Swapping nanobody residues against a mycobacterial SCP2 domain

The target is an SCP2 domain-containing protein from Mycobacteriales.

Target sequence: MLAFTDPTDLRKFVGGIFEKAYLDEKLGPKLTATGAVLLVSCHDPVCEVVLDMPNNKVYSSVAEGGVTPNATLRMSSEDANKFWQGKLNMTMALTKGTVKAEGQIMKVLKLVPSTKFLFPIYIQDLKDAGREDLIA

Starting nanobody, numbered sequentially: QVQLAESGGGLVQPGGSLRLSCSASGGDSPLIAMGWYRQAPGKQRELVASIFLVGGGETNYADSVKGRFTISRDNVEKRVYLEMNNLKPEDTAVYYCNAFDDFDEYWGQGTQVTVSS

Here is the predicted structure of the unmutated complex.
């Protein structure tokens, strides 16, 4: 079972990898340049994380950030976890409708090919937290 | 691996029209989106229009071309078109096809559009 078991897992692990992405010399400036305030909204369990890319911030909710998302990705928590392990093809997920994209999402999706170097880092973050149950 | 081939550029008078075409070939996976960028002499490359190849085909346009340019897709042939109407001298540029998938971003070689009397 690769779905998150706690709604806070999304902010911890997906939010956490974005915090590292913001610090990367090549990817960080590209994220800032998107102008995106991205809401990642998951089901099973219901949870969300907000990625405020211009300000390099991560929030557990829209309310916490006091910001208005201009882009949204909707998916299962299992698919969010699988993406960051390199086990989800975003094009196929969008085609099937298992990931739904809304708003000014094109600039964010253009960066998907640039995220591959983070996959082993994300997997190590799961190991460091004792969450081998989430490793695909 | 994905290769993009543009066509349809040329010389046209102000107020005229051109239709650019771009086909994608090669590669093992579907593309998320395709689009057009342009670069005028001495300027930075800028987005002109883009369209999703998945879902309902949502589009995005630069403000400078809204109402004059229309992007469209043919998913069967993996092709996109840019209909350029009411062309102006400031539209003069090399127009580049762009695409991306889960793995990489791809660029065409460019096609020259010149708008001059």
């Amino acid at each position: 079972m690769l779905a998150f078991t706690d709604p806070t897992d999304l902010r911890k692990f997906v939010g956490g990898i974005f915090e590292k992405a913001y610090l990367d010399e090549k990817l960080g400036p590209k994220l800032t340049a998107t102008g995106a305030v991205l809401l990642v909204s998951c089901h099973d369990p219901v949870c969300e994380v907000v990625l405020d890319m211009p300000n390099n911030k991560v929030y557990s909710s829209v309310a916490e950030g006091g910001v208005t998302p201009n882009a949204t990705l909707r998916m299962s928590s299992e698919d969010a976890n699988k993406f960051w392990q390199g086990k989800l093809n975003m094009t196929m997920a969008l085609t099937k409708g298992t990931v739904k994209a809304e708003g000014q999402i094109m600039k964010v999706l253009k960066l998907v090919p640039s995220t591959k170097f983070l996959f082993p880092i994300y997997i190590q973050d799961l190991k460091d937290a004792g969450r081998e149950d989430l490793i695909a | 691996q994905v290769q993009l081939a543009e066509s349809g550029g040329g010389l046209v008078q102000p107020g005229g029209s051109l239709r650019l075409s771009c086909s994608a070939s090669g590669g093992d996976s579907p593309l998320i989106a395709m689009g057009w960028y342009r670069q005028a002499p001495g300027k930075q490359r800028e987005l002109v229009a883009s369209i999703f190849l998945v879902g309902g085909g949502e589009t995005n346009y630069a403000d400078s071309v809204k109402g004059r340019f229309t992007i469209s897709r043919d998913n069967v042939e993996k092709r996109v078109y840019l209909e350029m109407n009411n062309l102006k001298p400031e539209d003069t540029a090399v127009y580049y096809c762009n695409a991306f998938d889960d793995f990489d971003e791809y660029w065409g070689q460019g096609t020259q559009v010149t708008v001059s009397s």

Every structure and binding outcome here was computed, and nothing was measured.

The first step was D101E+F103S, in the binder's CDR3. D101 had grazed the target's P113, and F103's backbone had hydrogen-bonded to the target's K116. Predicted affinity fell far below that of the baseline, the best design so far, which was still the starting nanobody. The variant had no reliable placement, so contacts could not explain the loss.

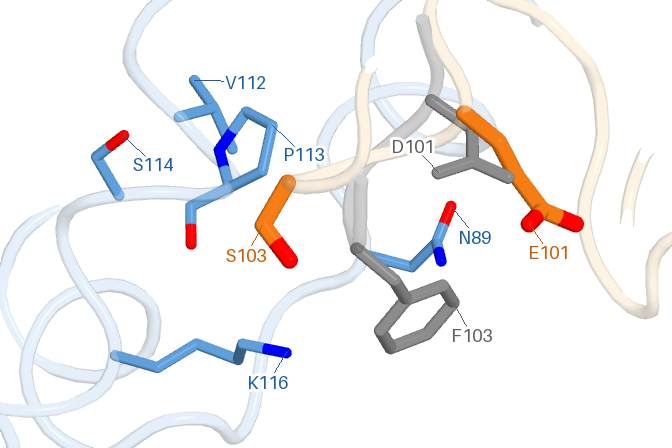
D101E+F103S overlaid on the baseline pose near target P113 and K116, with old side chains gray, new ones orange and target residues blue. The close-ups each come from a single predicted structure, whose polar contacts are dashed; the text goes by what most predictions agree on, which may be fewer bonds.

Next came F103K+D104L, again replacing F103 along with an aspartate that brushed target P113. Relative to the baseline, this seemed to strongly disfavor complex formation. Both new residues made only glancing contact, and the bond to target K116 disappeared. Trading an acid for a base near that lysine may have been unfavorable.

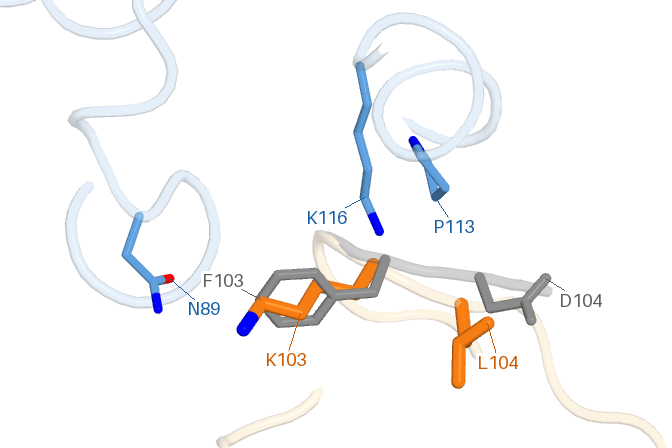
F103K+D104L beside target N89, P113 and K116.

Step three, F100M+F103I, changed F103 together with F100, whose ring lay against target M106, L109 and K110. With these swaps, the binder was predicted to underperform the baseline badly. No dependable pose emerged. Both replacements were hydrophobic, so preserving greasiness alone was apparently insufficient.

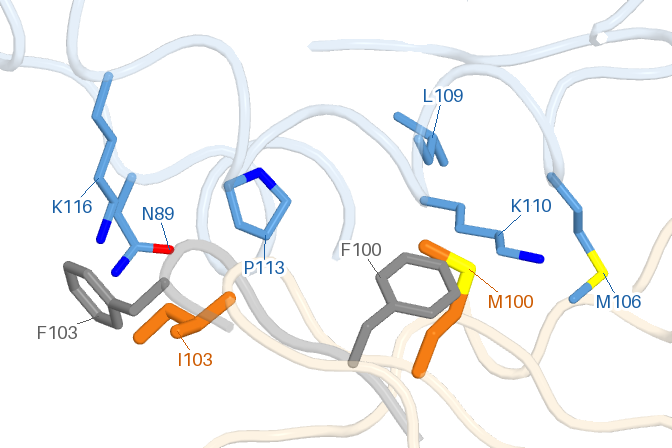
F100M+F103I with target M106, L109, K110 and K116.

I51V+N98T altered CDR2's I51, in light contact with target M106, and CDR3's N98, just reaching target K110. The modelled affinity trailed the baseline's. V51 still skimmed M106, while T98 had no consistent partner. New packing by binder I32 and L47 did not compensate, and the contacts offered no clear cause.

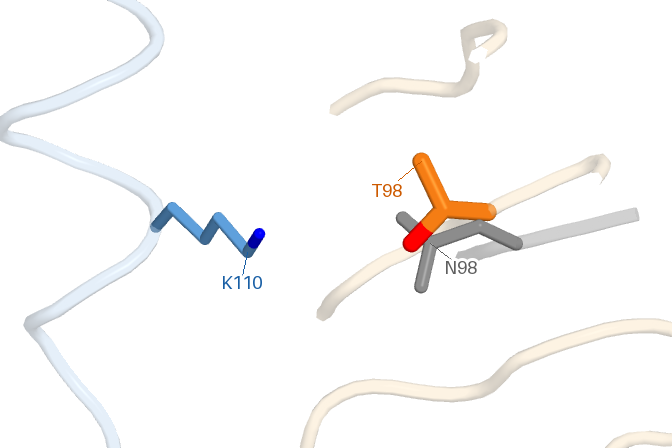
N98T near target K110.

In I32Y+F52R, CDR1's I32 had rested on target T91, and CDR2's F52 on target I105, M106 and L109. The predictions made complex formation far less favorable than for the baseline. The binder could not be placed with confidence. Arginine would suit that hydrophobic patch poorly, though tyrosine's bulk could also have mattered.

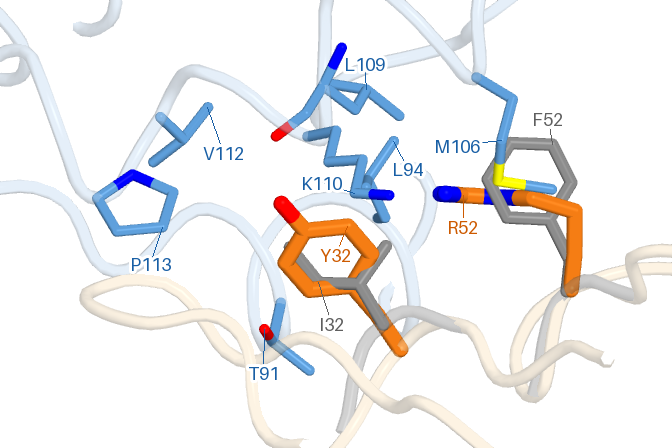
I32Y+F52R overlaid on the baseline pose near target T91, L94, M106 and L109.

Step six, F100Y+D101S, added a hydroxyl to the ring against target M106, L109 and K110, and removed the acid near target P113. Carrying both, the binder was expected to fall far short of the baseline. Again the pose was uncertain, and neither swap could be singled out.

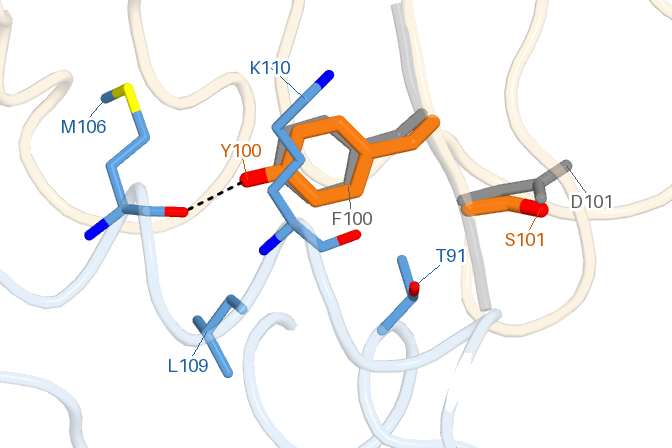
F100Y+D101S with target T91, M106, L109 and K110.

F100L+D104S replaced the same ring and the other aspartate bordering target P113. Computed affinity was far below the baseline's. L100 kept target L109 and K110 but lost M106, as did binder F52, and F103's bond to target K116 vanished. Fresh contacts from binder F52, V54 and N60 apparently could not offset this loosening.

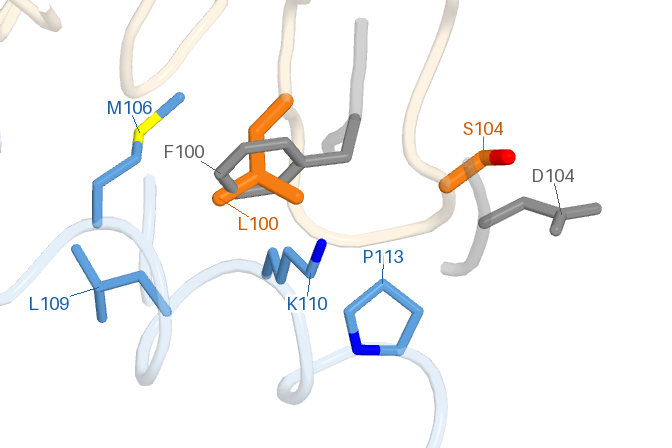
F100L+D104S beside target M106, L109, K110 and P113.

Step eight, F103Q+E105R, involved the residue bonded to target K116 and the glutamate forming a salt bridge with target K110. Against the baseline, the pair seemed to hinder complex formation severely. The binder adopted a different pose, with Q103 disengaged and R105 bonded to the backbone of target T95. Reversing the charge opposite K110 plausibly removed an anchor.

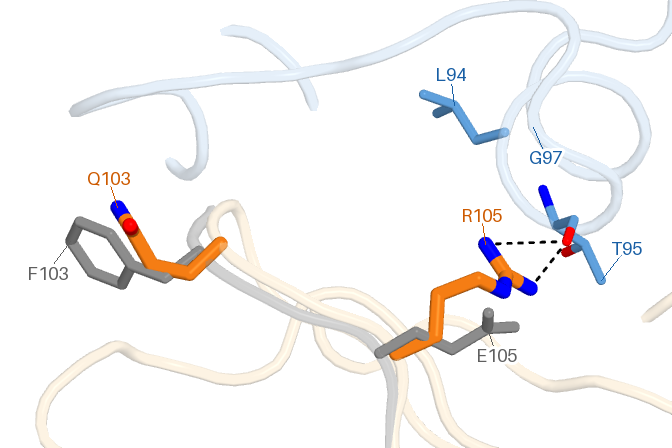
F103Q+E105R near target L94, T95 and G97, with the old binder overlaid on the new pose.

I32L+F52L returned to the residues on target T91 and on the target's I105, M106 and L109 patch. With these included, the binder was predicted to outbind the baseline, and both were kept. L32 reached L109 as well as T91, while L52 held M106 and L109 but released I105. Binder E58 now engaged target Q104 and the I105 backbone, and binder P30 met target M92. The leucines may have let the loops settle more closely while keeping the contact nonpolar.

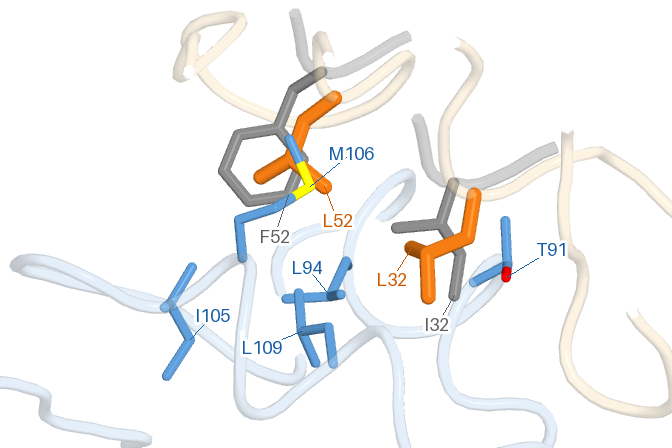
I32L+F52L with target T91, L94, I105, M106 and L109.

On that baseline, D102N+E105L neutralized two CDR3 acids. D102 had nestled against target N89, M90 and V112, hydrogen-bonding to the M90 and T91 backbone and to T91's side chain, while E105 paired with target K110. Predicted affinity dropped far behind the baseline's. N102 retained only the N89 contact and M90 bond, L105 had no stable partner, and binder Y37 lost its bond to K110. Both charges probably mattered: a carboxylate suits exposed backbone NH groups near a helix's start, and leucine cannot pair with lysine.

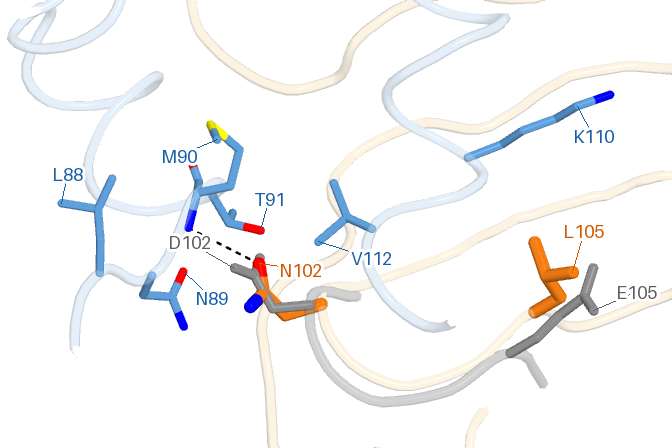
D102N+E105L near target N89, M90, T91, K110 and V112.

Step eleven was V54P+F100I. CDR2's V54 had leaned on target L94, and F100 by then lay on target L109, K110 and P113. The pair seemed to favor complex formation over the baseline and was carried forward. P54 covered both L94 and target T95, I100 kept K110 and P113, and binder L32 and S50 gained target V112 and M106, respectively. Proline may have steadied CDR2. Why isoleucine was accepted at 100 when leucine had not been was unclear, since the accompanying swaps and baselines differed.

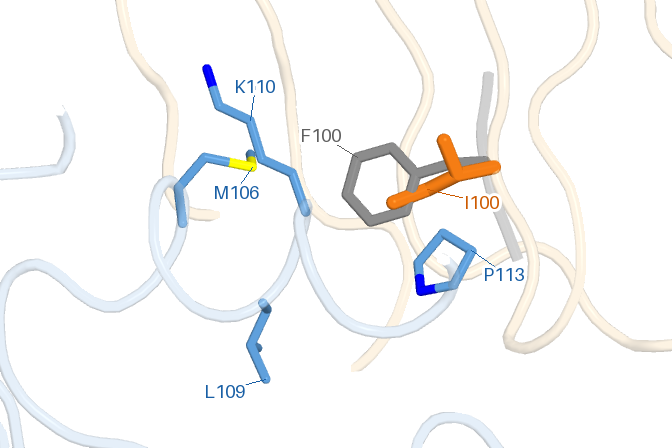
F100I beside target M106, L109, K110 and P113.

I100Q+D102I then changed the isoleucine on target K110 and P113 and the aspartate bonded to target M90 and T91. So modified, the binder was expected to perform far worse than the baseline. No trustworthy pose was found. Isoleucine's side chain cannot accept hydrogen bonds, so losing D102's network was a likely contributor.

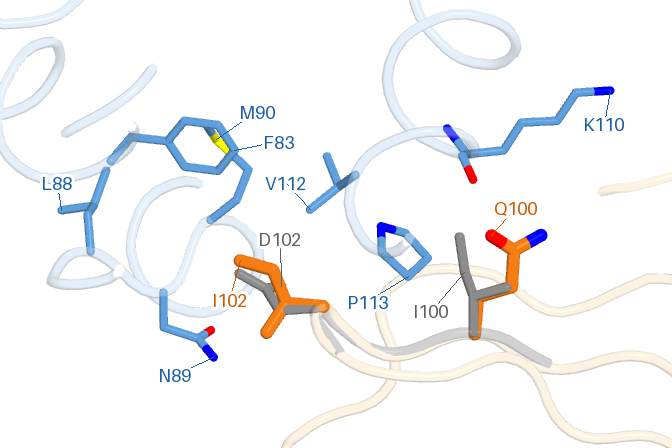
I100Q+D102I overlaid on the baseline pose near target N89, M90, K110, V112 and P113.

L52D+P54A replaced the CDR2 residues covering target M106 and L109, and L94 and T95. The computed affinity lagged far behind the baseline's. D52 kept only M106, A54 scarcely reached the target, and binder S50 and E58 lost contacts too. A charge on a hydrophobic patch and a smaller neighbor probably both weakened the packing.

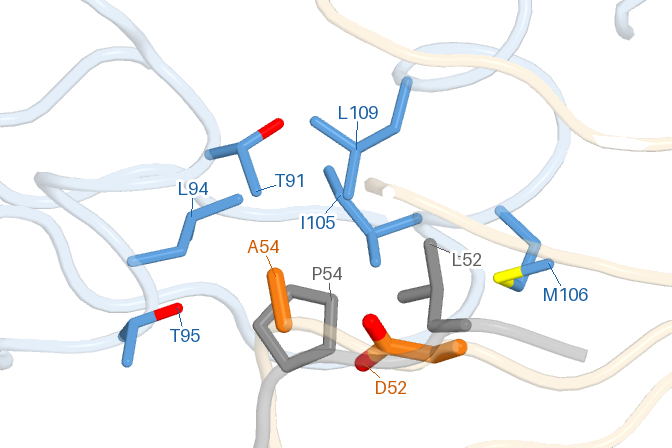
L52D+P54A with target L94, T95, M106 and L109.

P54V+D101Q restored valine opposite target L94 and T95 and altered the aspartate skirting target P113. Compared with the baseline, complex formation was predicted to suffer greatly. V54 kept both contacts, but Q101 made no lasting one and the pose shifted, taking binder L32 off target L109 and V112, and binder L52 off target M106. Every variant replacing D101 had fared badly, hinting that it supported CDR3's shape, though it was never changed alone.

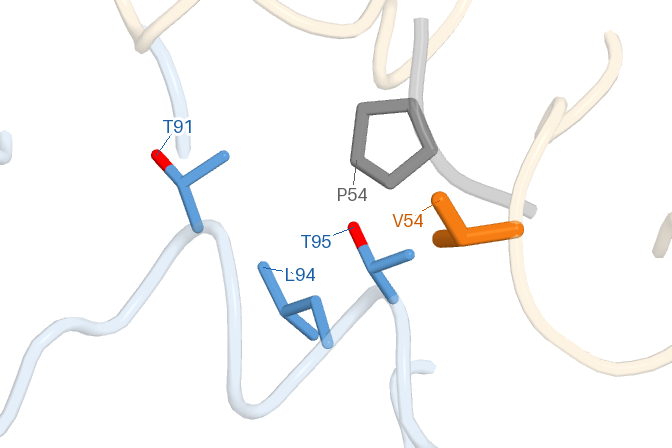
P54V near target T91, L94 and T95.

A33I+E58K changed CDR1's A33, only brushing target M106, and CDR2's E58, which lay along target Q104, I105 and M106 and bonded to the backbone there. With these swaps, the binder was predicted to outbind the baseline, and both were retained. I33 spanned target M106, L109 and K110, although binder L32 left L109 and K58 kept only I105. Binder N98 gained a hydrogen bond to K110, and binder E105's salt bridge to it reappeared. Isoleucine likely filled space that alanine had left empty, but lysine's contribution could not be separated.

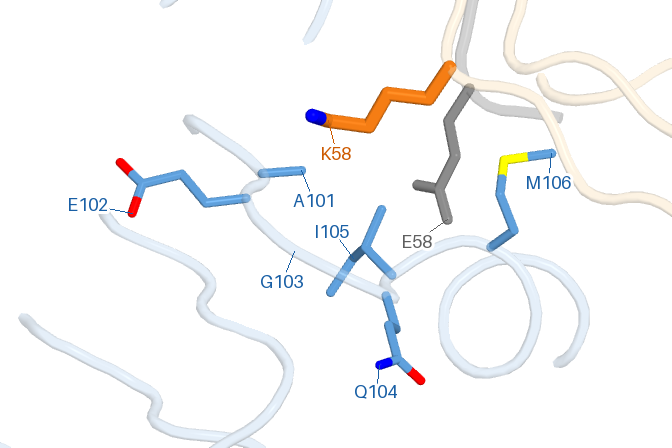
E58K beside target E102, Q104, I105 and M106.

The best design overall carried I32L+A33I+F52L+V54P+E58K+F100I. It had a confidently modelled interface and was predicted to bind far better than the start.

Its sequence: QVQLAESGGGLVQPGGSLRLSCSASGGDSPLLIMGWYRQAPGKQRELVASILLPGGGKTNYADSVKGRFTISRDNVEKRVYLEMNNLKPEDTAVYYCNAIDDFDEYWGQGTQVTVSS

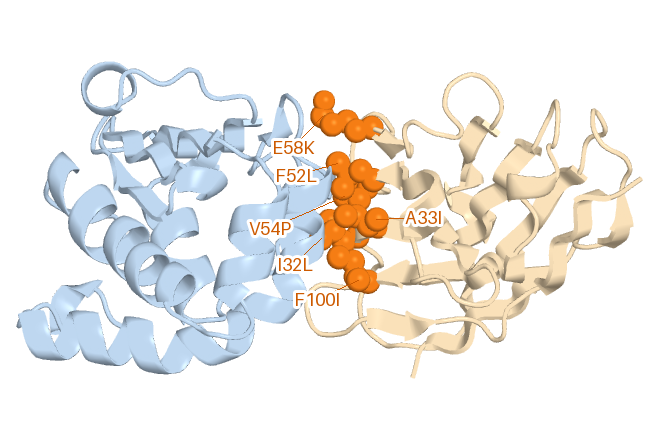
The whole final complex, with the target pale blue, the binder pale orange and side chains differing from the start as orange spheres.

For this target, the predictions favor compact nonpolar side chains over the helical surface. Binder L32 sat on target T91 and V112, I33 and L52 on M106 and L109, P54 on L94 and T95, and I100 on K110 and P113. They also favor keeping the acids in CDR3: binder D102 for hydrogen bonds to target M90 and T91, E105 for target K110, and D104, which ended up in a salt bridge with target K116. Binder N98, bonded to K110, and F103, whose backbone met K116, look worth preserving, as does D101 despite its slight contact.

The predictions argue against charges at binder position 52, alanine at 54, and neutralizing or reversing the CDR3 acids. Position 100 needs care, since isoleucine was the only replacement there to appear in an improved design. All swaps came in pairs, so each single-position preference remains an inference.